# Side-chain replacements in a nanobody against ribosomal protein L14e

The target was the archaeal 50S ribosomal protein L14e.

Target sequence: MVVERGRVCTKLLGREAGNICAITERVDKNFAMVVGPNVRKRRCNITHLELHDTKLELPDEASDDDFINELTKMIQ

Starting nanobody, numbered sequentially along the chain: EVQLAESGGGLVEPGGSLRLSCAASGRTSSIRAMGWGRQAPGKQRELVATIIRRGSTDYVDSVKGRFTISRDNAKNTVYLQMNSLKPEDTAVYYCNALFRIRPNRLQLSWGQGTQVTVSS

This is the structural model for those sequences.
């Protein structure tokens, strides 16, 4: 799995553990920004994420809310 | 499914120690994280400690430096070593596991709990 914008993940650690999210950007080799319906937009250690095979195919200009909306469709 | 069996709870004096154990069975190869939560009387259940397959751990602030989570991969068992126990640690302690149930989805499952009582 590639650590990249649109990568669907689940947080493994912290109070939001178990919640689906997606990577909005890779910050550096260790961290990525994530967002999800029940995941606050925050920097997250990549090793604390379970990466999934699915990548959201959104335009480059897509907002965080666009990511959240797509993820919400997946959990229904 | 994943089944979880806790043990090791009991009554202990403040400053004492306890070691909790949780054995997982069933679809254990699907487990991505295991841990502990607790629920004190009149309070919401809170996550206490988690360990992931790669070995990284996380703790709630109130137990950092006092509690240690560890894992025996061969037995699908996690332990919670609780040192320097305080009356505010009194709670039912629940084992949990985060496991894959389908593509893109992990599910959190809880055990039945074991009582820990810290009383002076």
């Amino acid at each position: 799995m590639v650590v990249e914008r649109g990568r669907v993940c689940t947080k493994l650690l912290g109070r939001e553990a178990g919640n689906i999210c997606a990577i909005t950007e890779r910050v550096d080799k260790n961290f990525a920004m994530v967002v999800g319906p029940n995941v606050r937009k925050r920097r997250c250690n990549i090793t604390h994420l379970e990466l999934h095979d699915t990548k959201l195919e959104l335009p480059d200009e897509a907002s965080d809310d666009d990511f959240i909306n797509e993820l919400t469709k997946m959990i229904q | 499914e994943v089944q979880l069996a806790e043990s090791g709870g009991g009554l202990v004096e403040p400053g004492g120690s306890l070691r909790l154990s949780c054995a997982a069975s069933g679809r254990t190869s699907s487990i991505r994280a295991m841990g502990w939560g607790r629920q004190a009387p009149g309070k919401q259940r809170e996550l206490v400690a988690t360990i992931i397959r790669r070995g990284s751990t996380d703790y709630v602030d109130s137990v950092k430096g006092r509690f240690t989570i560890s894992r025996d991969n061969a037995k699908n068992t996690v332990y919670l070593q609780m040192n320097s126990l305080k009356p505010e640690d009194t709670a039912v302690y629940y084992c949990n596991a985060l496991f894959r149930i389908r593509p893109n989805r992990l599910q959190l499952s809880w055990g039945q709990g074991t009582q820990v009582t810290v009383s002076s």

Every structure and outcome below reflects a computational prediction of the interface, and none was measured in the laboratory.

## 1. N104H and R105Y

Together, N104H and R105Y in CDR3 lowered predicted affinity relative to the starting design, which remained the reference. Like the asparagine, H104 lay against target H52 and M74 and hydrogen-bonded to T54, while Y105 lost a marginal contact with H52. The cost may have arisen nearby, where binder R100 lost its hydrogen bond to target H52 and binder L106 parted from target E50.

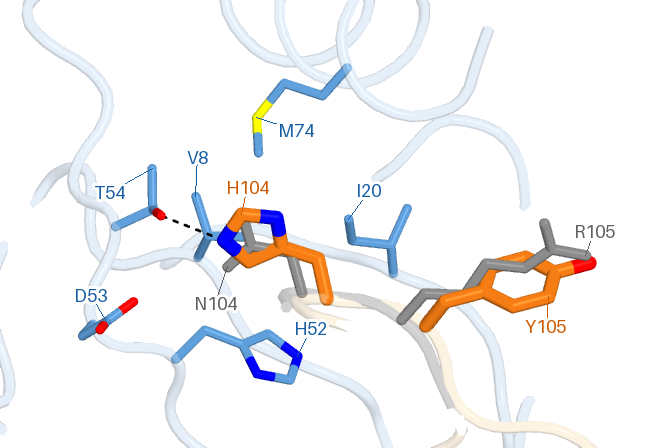
N104H and R105Y near target H52, T54 and M74, with old side chains gray, new ones orange and target residues blue. Only one of the repeated predictions is pictured each time, with dashes for its possible hydrogen bonds; only those that persist from model to model count as bonds in the text.

## 2. A33W, L98V and N104Y

The variant carrying A33W, L98V and N104Y was predicted to be strongly detrimental. In the reference, A33 in CDR1 grazed target L12, and L98 in CDR3 rested on target L12 and G18. The variant could not be placed reliably, so no contacts explained the loss.

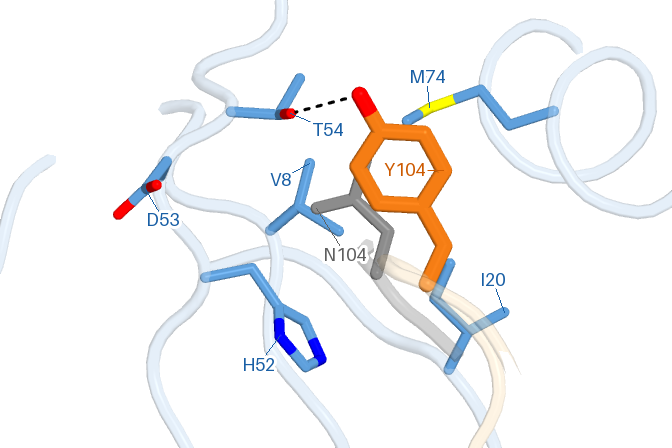
N104Y with target V8, I20, H52 and M74.

## 3. T50H and N104H

After T50H and N104H, the nanobody was expected to bind far more loosely. T50 in CDR2 had sat against target L13, where a histidine ring may fit poorly, but the variant's position was too uncertain to confirm this.

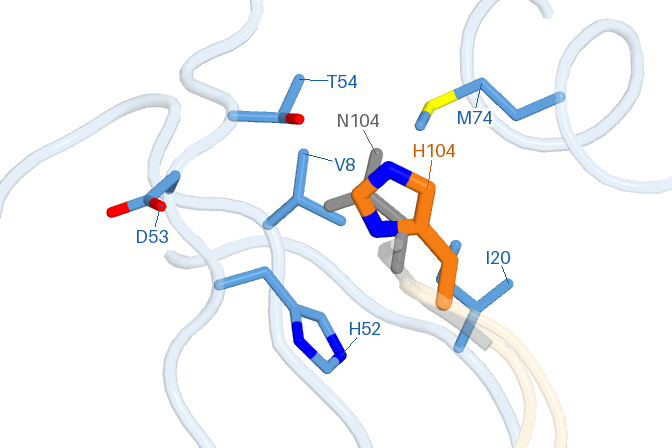
N104H with target H52, T54 and M74.

## 4. N104F, L106Y and L108R

The CDR3 replacements N104F, L106Y and L108R raised predicted affinity, and this variant became the reference. F104 gave up the hydrogen bond to target T54 but added V8 and I20 to its contacts with H52 and M74, covering a largely nonpolar patch suited to a phenyl ring. Binder Y106 stayed on target T10, reached G18 and H52, and hydrogen-bonded to E50. Binder R108 only brushed target A17.

Elsewhere, binder L98 gained contact with target A17, while binder R32 lost its packing against target E50 and binder R100 its hydrogen bond to target H52. The two rings plausibly drove the gain, although neither was tested alone.

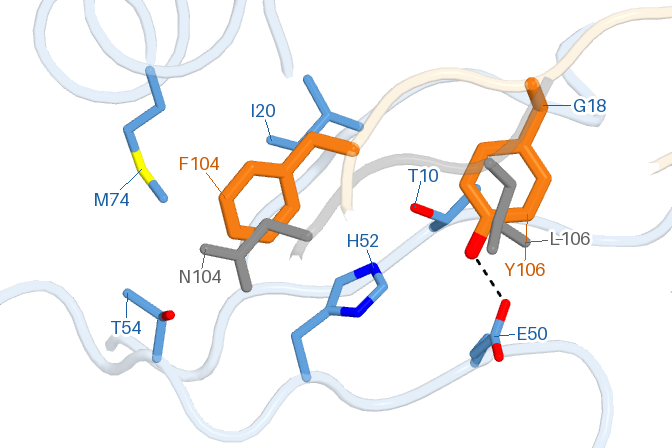
N104F and L106Y among target T10, I20, E50, H52 and M74.

## 5. I52T and S56A

The computed verdict on I52T and S56A, both in CDR2, was favorable, and the pair entered the reference. T52 retained the isoleucine's contacts with target L12 and L13. Binder S56 had only skimmed target L13, T47 and H48, whereas alanine settled against T47. A better-seated methyl group may explain the gain, though the two contributions could not be separated.

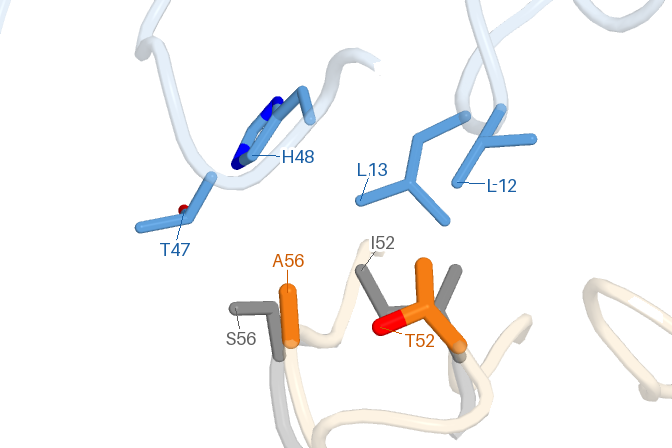
I52T and S56A beside target L12, L13, T47 and H48.

## 6. Y106K and R108E

With Y106K and R108E, modelled binding was far looser. K106 stayed by target G18 and hydrogen-bonded to N19 and the A17 backbone, but abandoned T10, E50 and H52. Binder E108 made no lasting contact, and binder A56 left target T47. New contacts with target G14 and R15 apparently could not compensate.

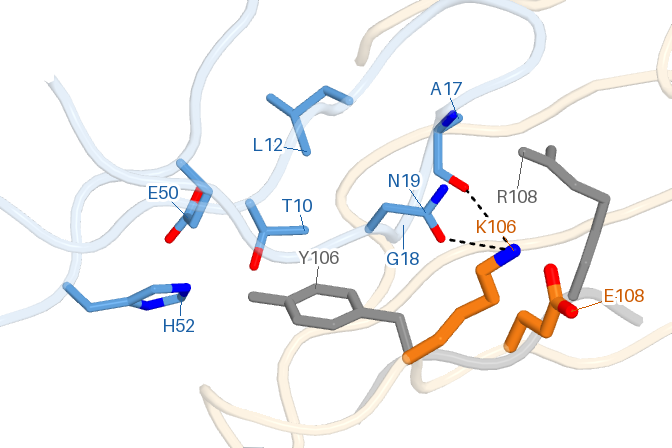
Y106K and R108E with target T10, A17, G18, N19 and E50.

## 7. T52V, A56T and Y106R

Combining T52V, A56T and Y106R reduced predicted affinity. V52 kept contact with target L12 and L13, but T56 met target T47 only glancingly. Binder R106 formed a salt bridge with target E50 while losing T10 and H52, suggesting that a complementary charge did not substitute for the ring's packing.

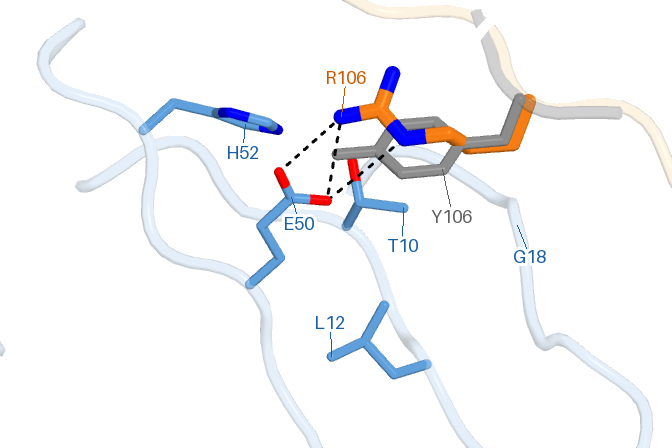
Y106R with target T10, G18, E50 and H52.

## 8. L98I and Y106E

The variant with L98I and Y106E was computed to be highly unfavorable. I98 preserved the contacts with target L12, A17 and G18, making the other replacement the likelier cause. Binder E106 hydrogen-bonded to target T10 but lost E50 and H52, and its carboxylate may have been repelled by that of E50.

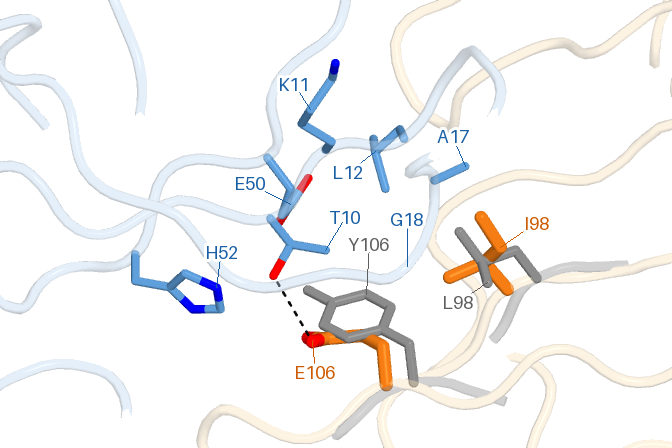
Y106E and L98I with target T10, L12, G18 and E50.

## 9. F104V and Y106N

After F104V and Y106N, much weaker binding was predicted. V104 reached only M74 of the target's nonpolar patch, and N106 only target T10, to which it hydrogen-bonded. Binder A56 and L98 also lost packing. Despite new hydrogen bonds elsewhere, the smaller side chains seemed unable to replace the broad aromatic surfaces.

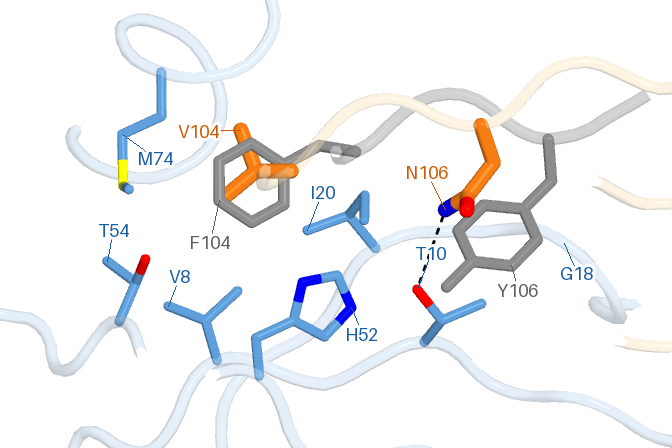
F104V and Y106N with target V8, T10, I20, H52 and M74.

## 10. A33L and D58W

The effect of A33L and D58W was a large fall in predicted affinity. L33 pressed against target L12, and W58 in CDR2 extended the aspartate's contact with target L13 to G14 and R15. However, binder T50, T52 and A56 lost target L13, L12 and T47, respectively, so the added bulk may have unseated CDR2.

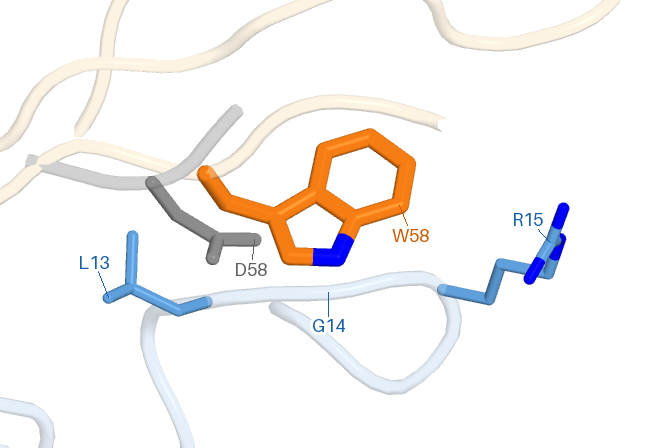
D58W beside target L13, G14 and R15.

## 11. R54S, R105W and R108V

The variant combining R54S, R105W and R108V was predicted to be essentially neutral and was not adopted. S54 in CDR2 gained a faint contact with target T47, and binder L47 met target G14. Binder W105 lost the arginine's hydrogen bond to the target I75 backbone, and neither it nor V108 engaged the target steadily. These arginines appeared dispensable.

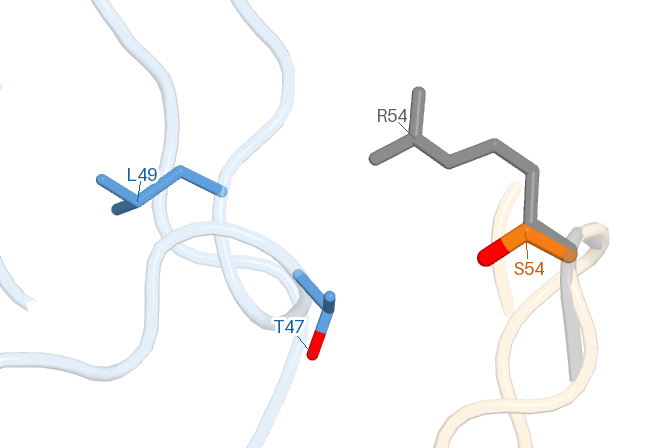
R54S near target T47 and L49.

## 12. T50K and Y106R

Following T50K and Y106R, the nanobody was expected to bind far more weakly. Long, charged side chains replaced the threonine against target L13 and the tyrosine spanning target T10, G18, E50 and H52. No dependable binding geometry emerged, so the new contacts were unknown.

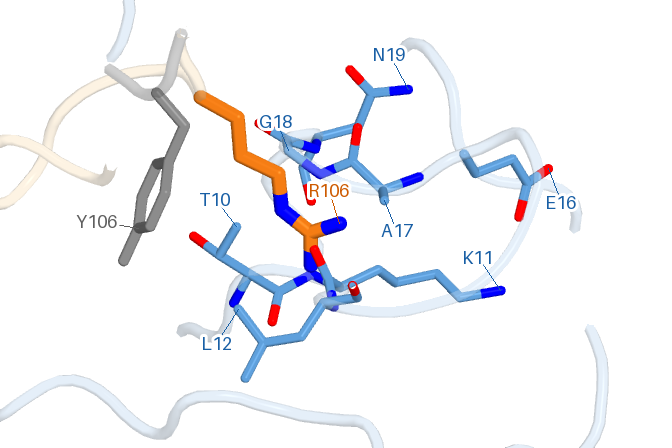
Y106R, with the variant laid onto the reference's pose, near target T10, A17, G18 and N19.

## 13. D58K and R100G

Introducing D58K and R100G lowered computed affinity. K58 kept target L13 and added G14, while G100 lost the arginine's slight contacts with target E50 and H52. Binder Y106 also parted from target H52, perhaps because glycine made CDR3 more flexible.

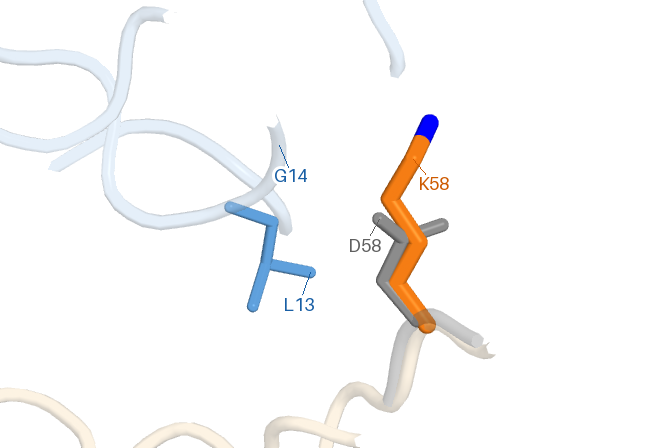
D58K beside target L13 and G14.

## 14. R32K and F104T

The prediction for R32K with F104T was unfavorable. In CDR1, K32 kept the packing and salt bridge that arginine made with target E50 in the current reference. Binder T104 retained target I20 and H52 but lost V8 and M74, and binder A56 left target T47. Reduced coverage of the nonpolar patch was the likelier cause.

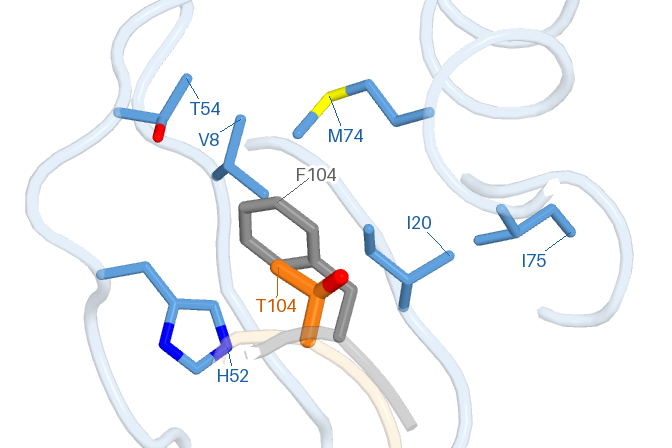
F104T with target V8, I20, H52 and M74.

## 15. T50I and R100H

After T50I and R100H, modelled binding was much looser. I50 still lay against target L13, and H100 lost only marginal contacts with target E50 and H52. These differences did not explain so large a drop.

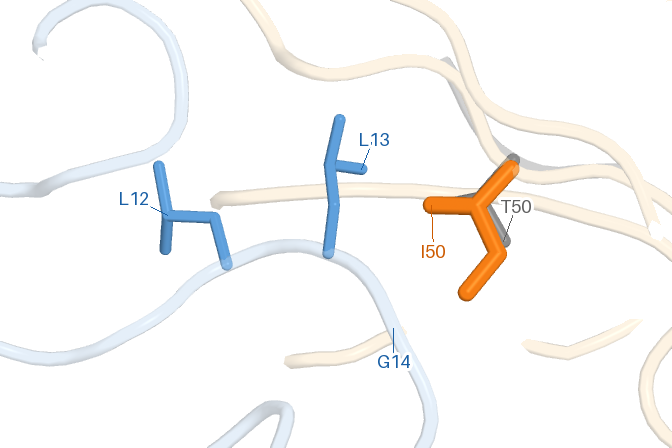
T50I beside target L12, L13 and G14.

## 16. Y106L and R108M

The pair Y106L and R108M sharply reduced predicted affinity. The restored leucine held target T10 but lost G18, H52 and E50, including the hydrogen bond. Binder M108 lost only a light touch on target A17. Because variant 11 had tolerated replacing R108, removal of the tyrosine probably dominated.

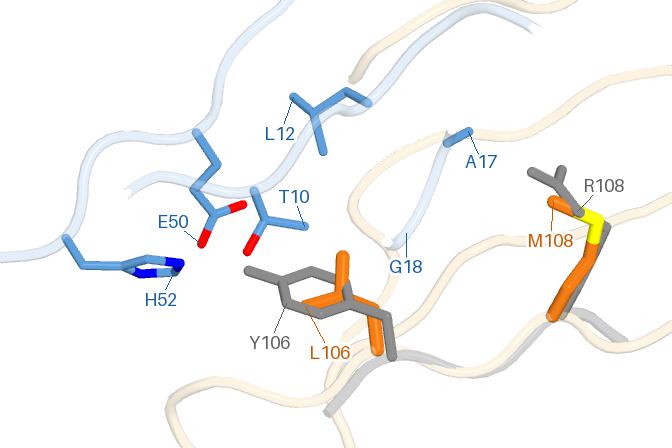
Y106L and R108M with target T10, A17, G18, E50 and H52.

## 17. R102G and P103R

The CDR3 variant with R102G and P103R was predicted to be beneficial and became the reference. Neither residue at position 102 engaged the target steadily. P103 had merely grazed target H52, whereas R103 hydrogen-bonded to target T54, the partner given up in variant 4. That bond, greater backbone freedom or both may have helped.

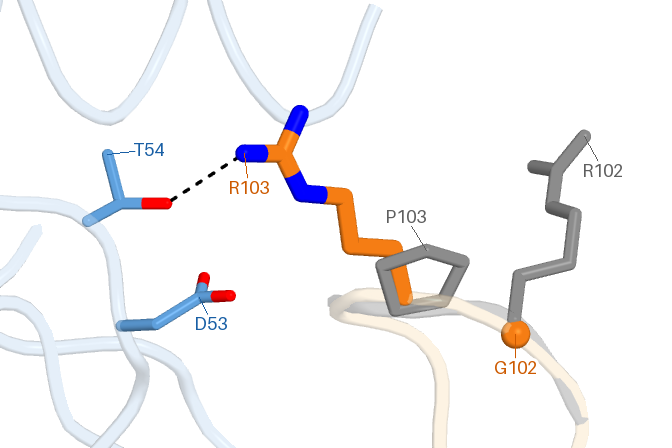
P103R and R102G near target D53 and T54.

## What the predictions favored

Variant 17 was the best design overall, with a confidently modelled interface and far better predicted binding than the starting nanobody. It carried I52T, S56A, R102G, P103R, N104F, L106Y and L108R.

Final sequence: EVQLAESGGGLVEPGGSLRLSCAASGRTSSIRAMGWGRQAPGKQRELVATITRRGATDYVDSVKGRFTISRDNAKNTVYLQMNSLKPEDTAVYYCNALFRIGRFRYQRSWGQGTQVTVSS

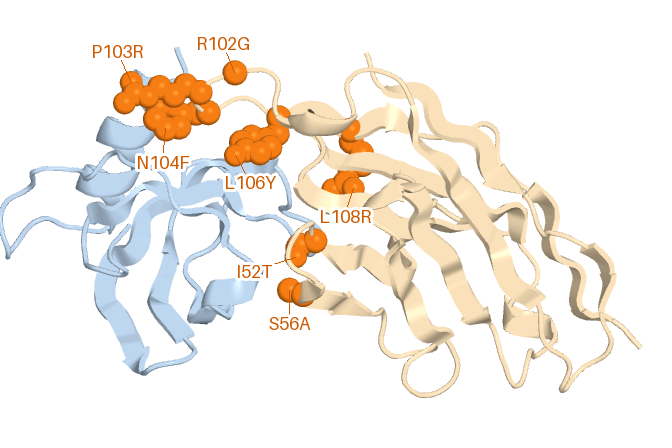
The final complex, with the target pale blue, the binder pale orange and side chains differing from the start as orange spheres.

Because replacements always came in groups, preferences at single positions remain inferences. The predictions most consistently favored two aromatic residues in CDR3: phenylalanine at 104, covering target V8, I20, H52 and M74, and tyrosine at 106, lying across target T10, G18 and H52 while hydrogen-bonding to E50. Around them, the favored binder offered a hydrogen-bond donor at 103 for target T54, leucine at 98 for target L12, A17 and G18, and a positive charge at 32 for target E50. In CDR2, compact side chains fared best, with T50, T52 and D58 around target L13 and A56 against target T47.

The predictions disfavored variants with smaller side chains in place of F104, charged or shorter ones in place of Y106, or larger ones at binder positions 33, 50 and 58. Both variants that replaced R100 also fared worse. Extra hydrogen bonds or a salt bridge never rescued a variant that had given up the aromatic packing.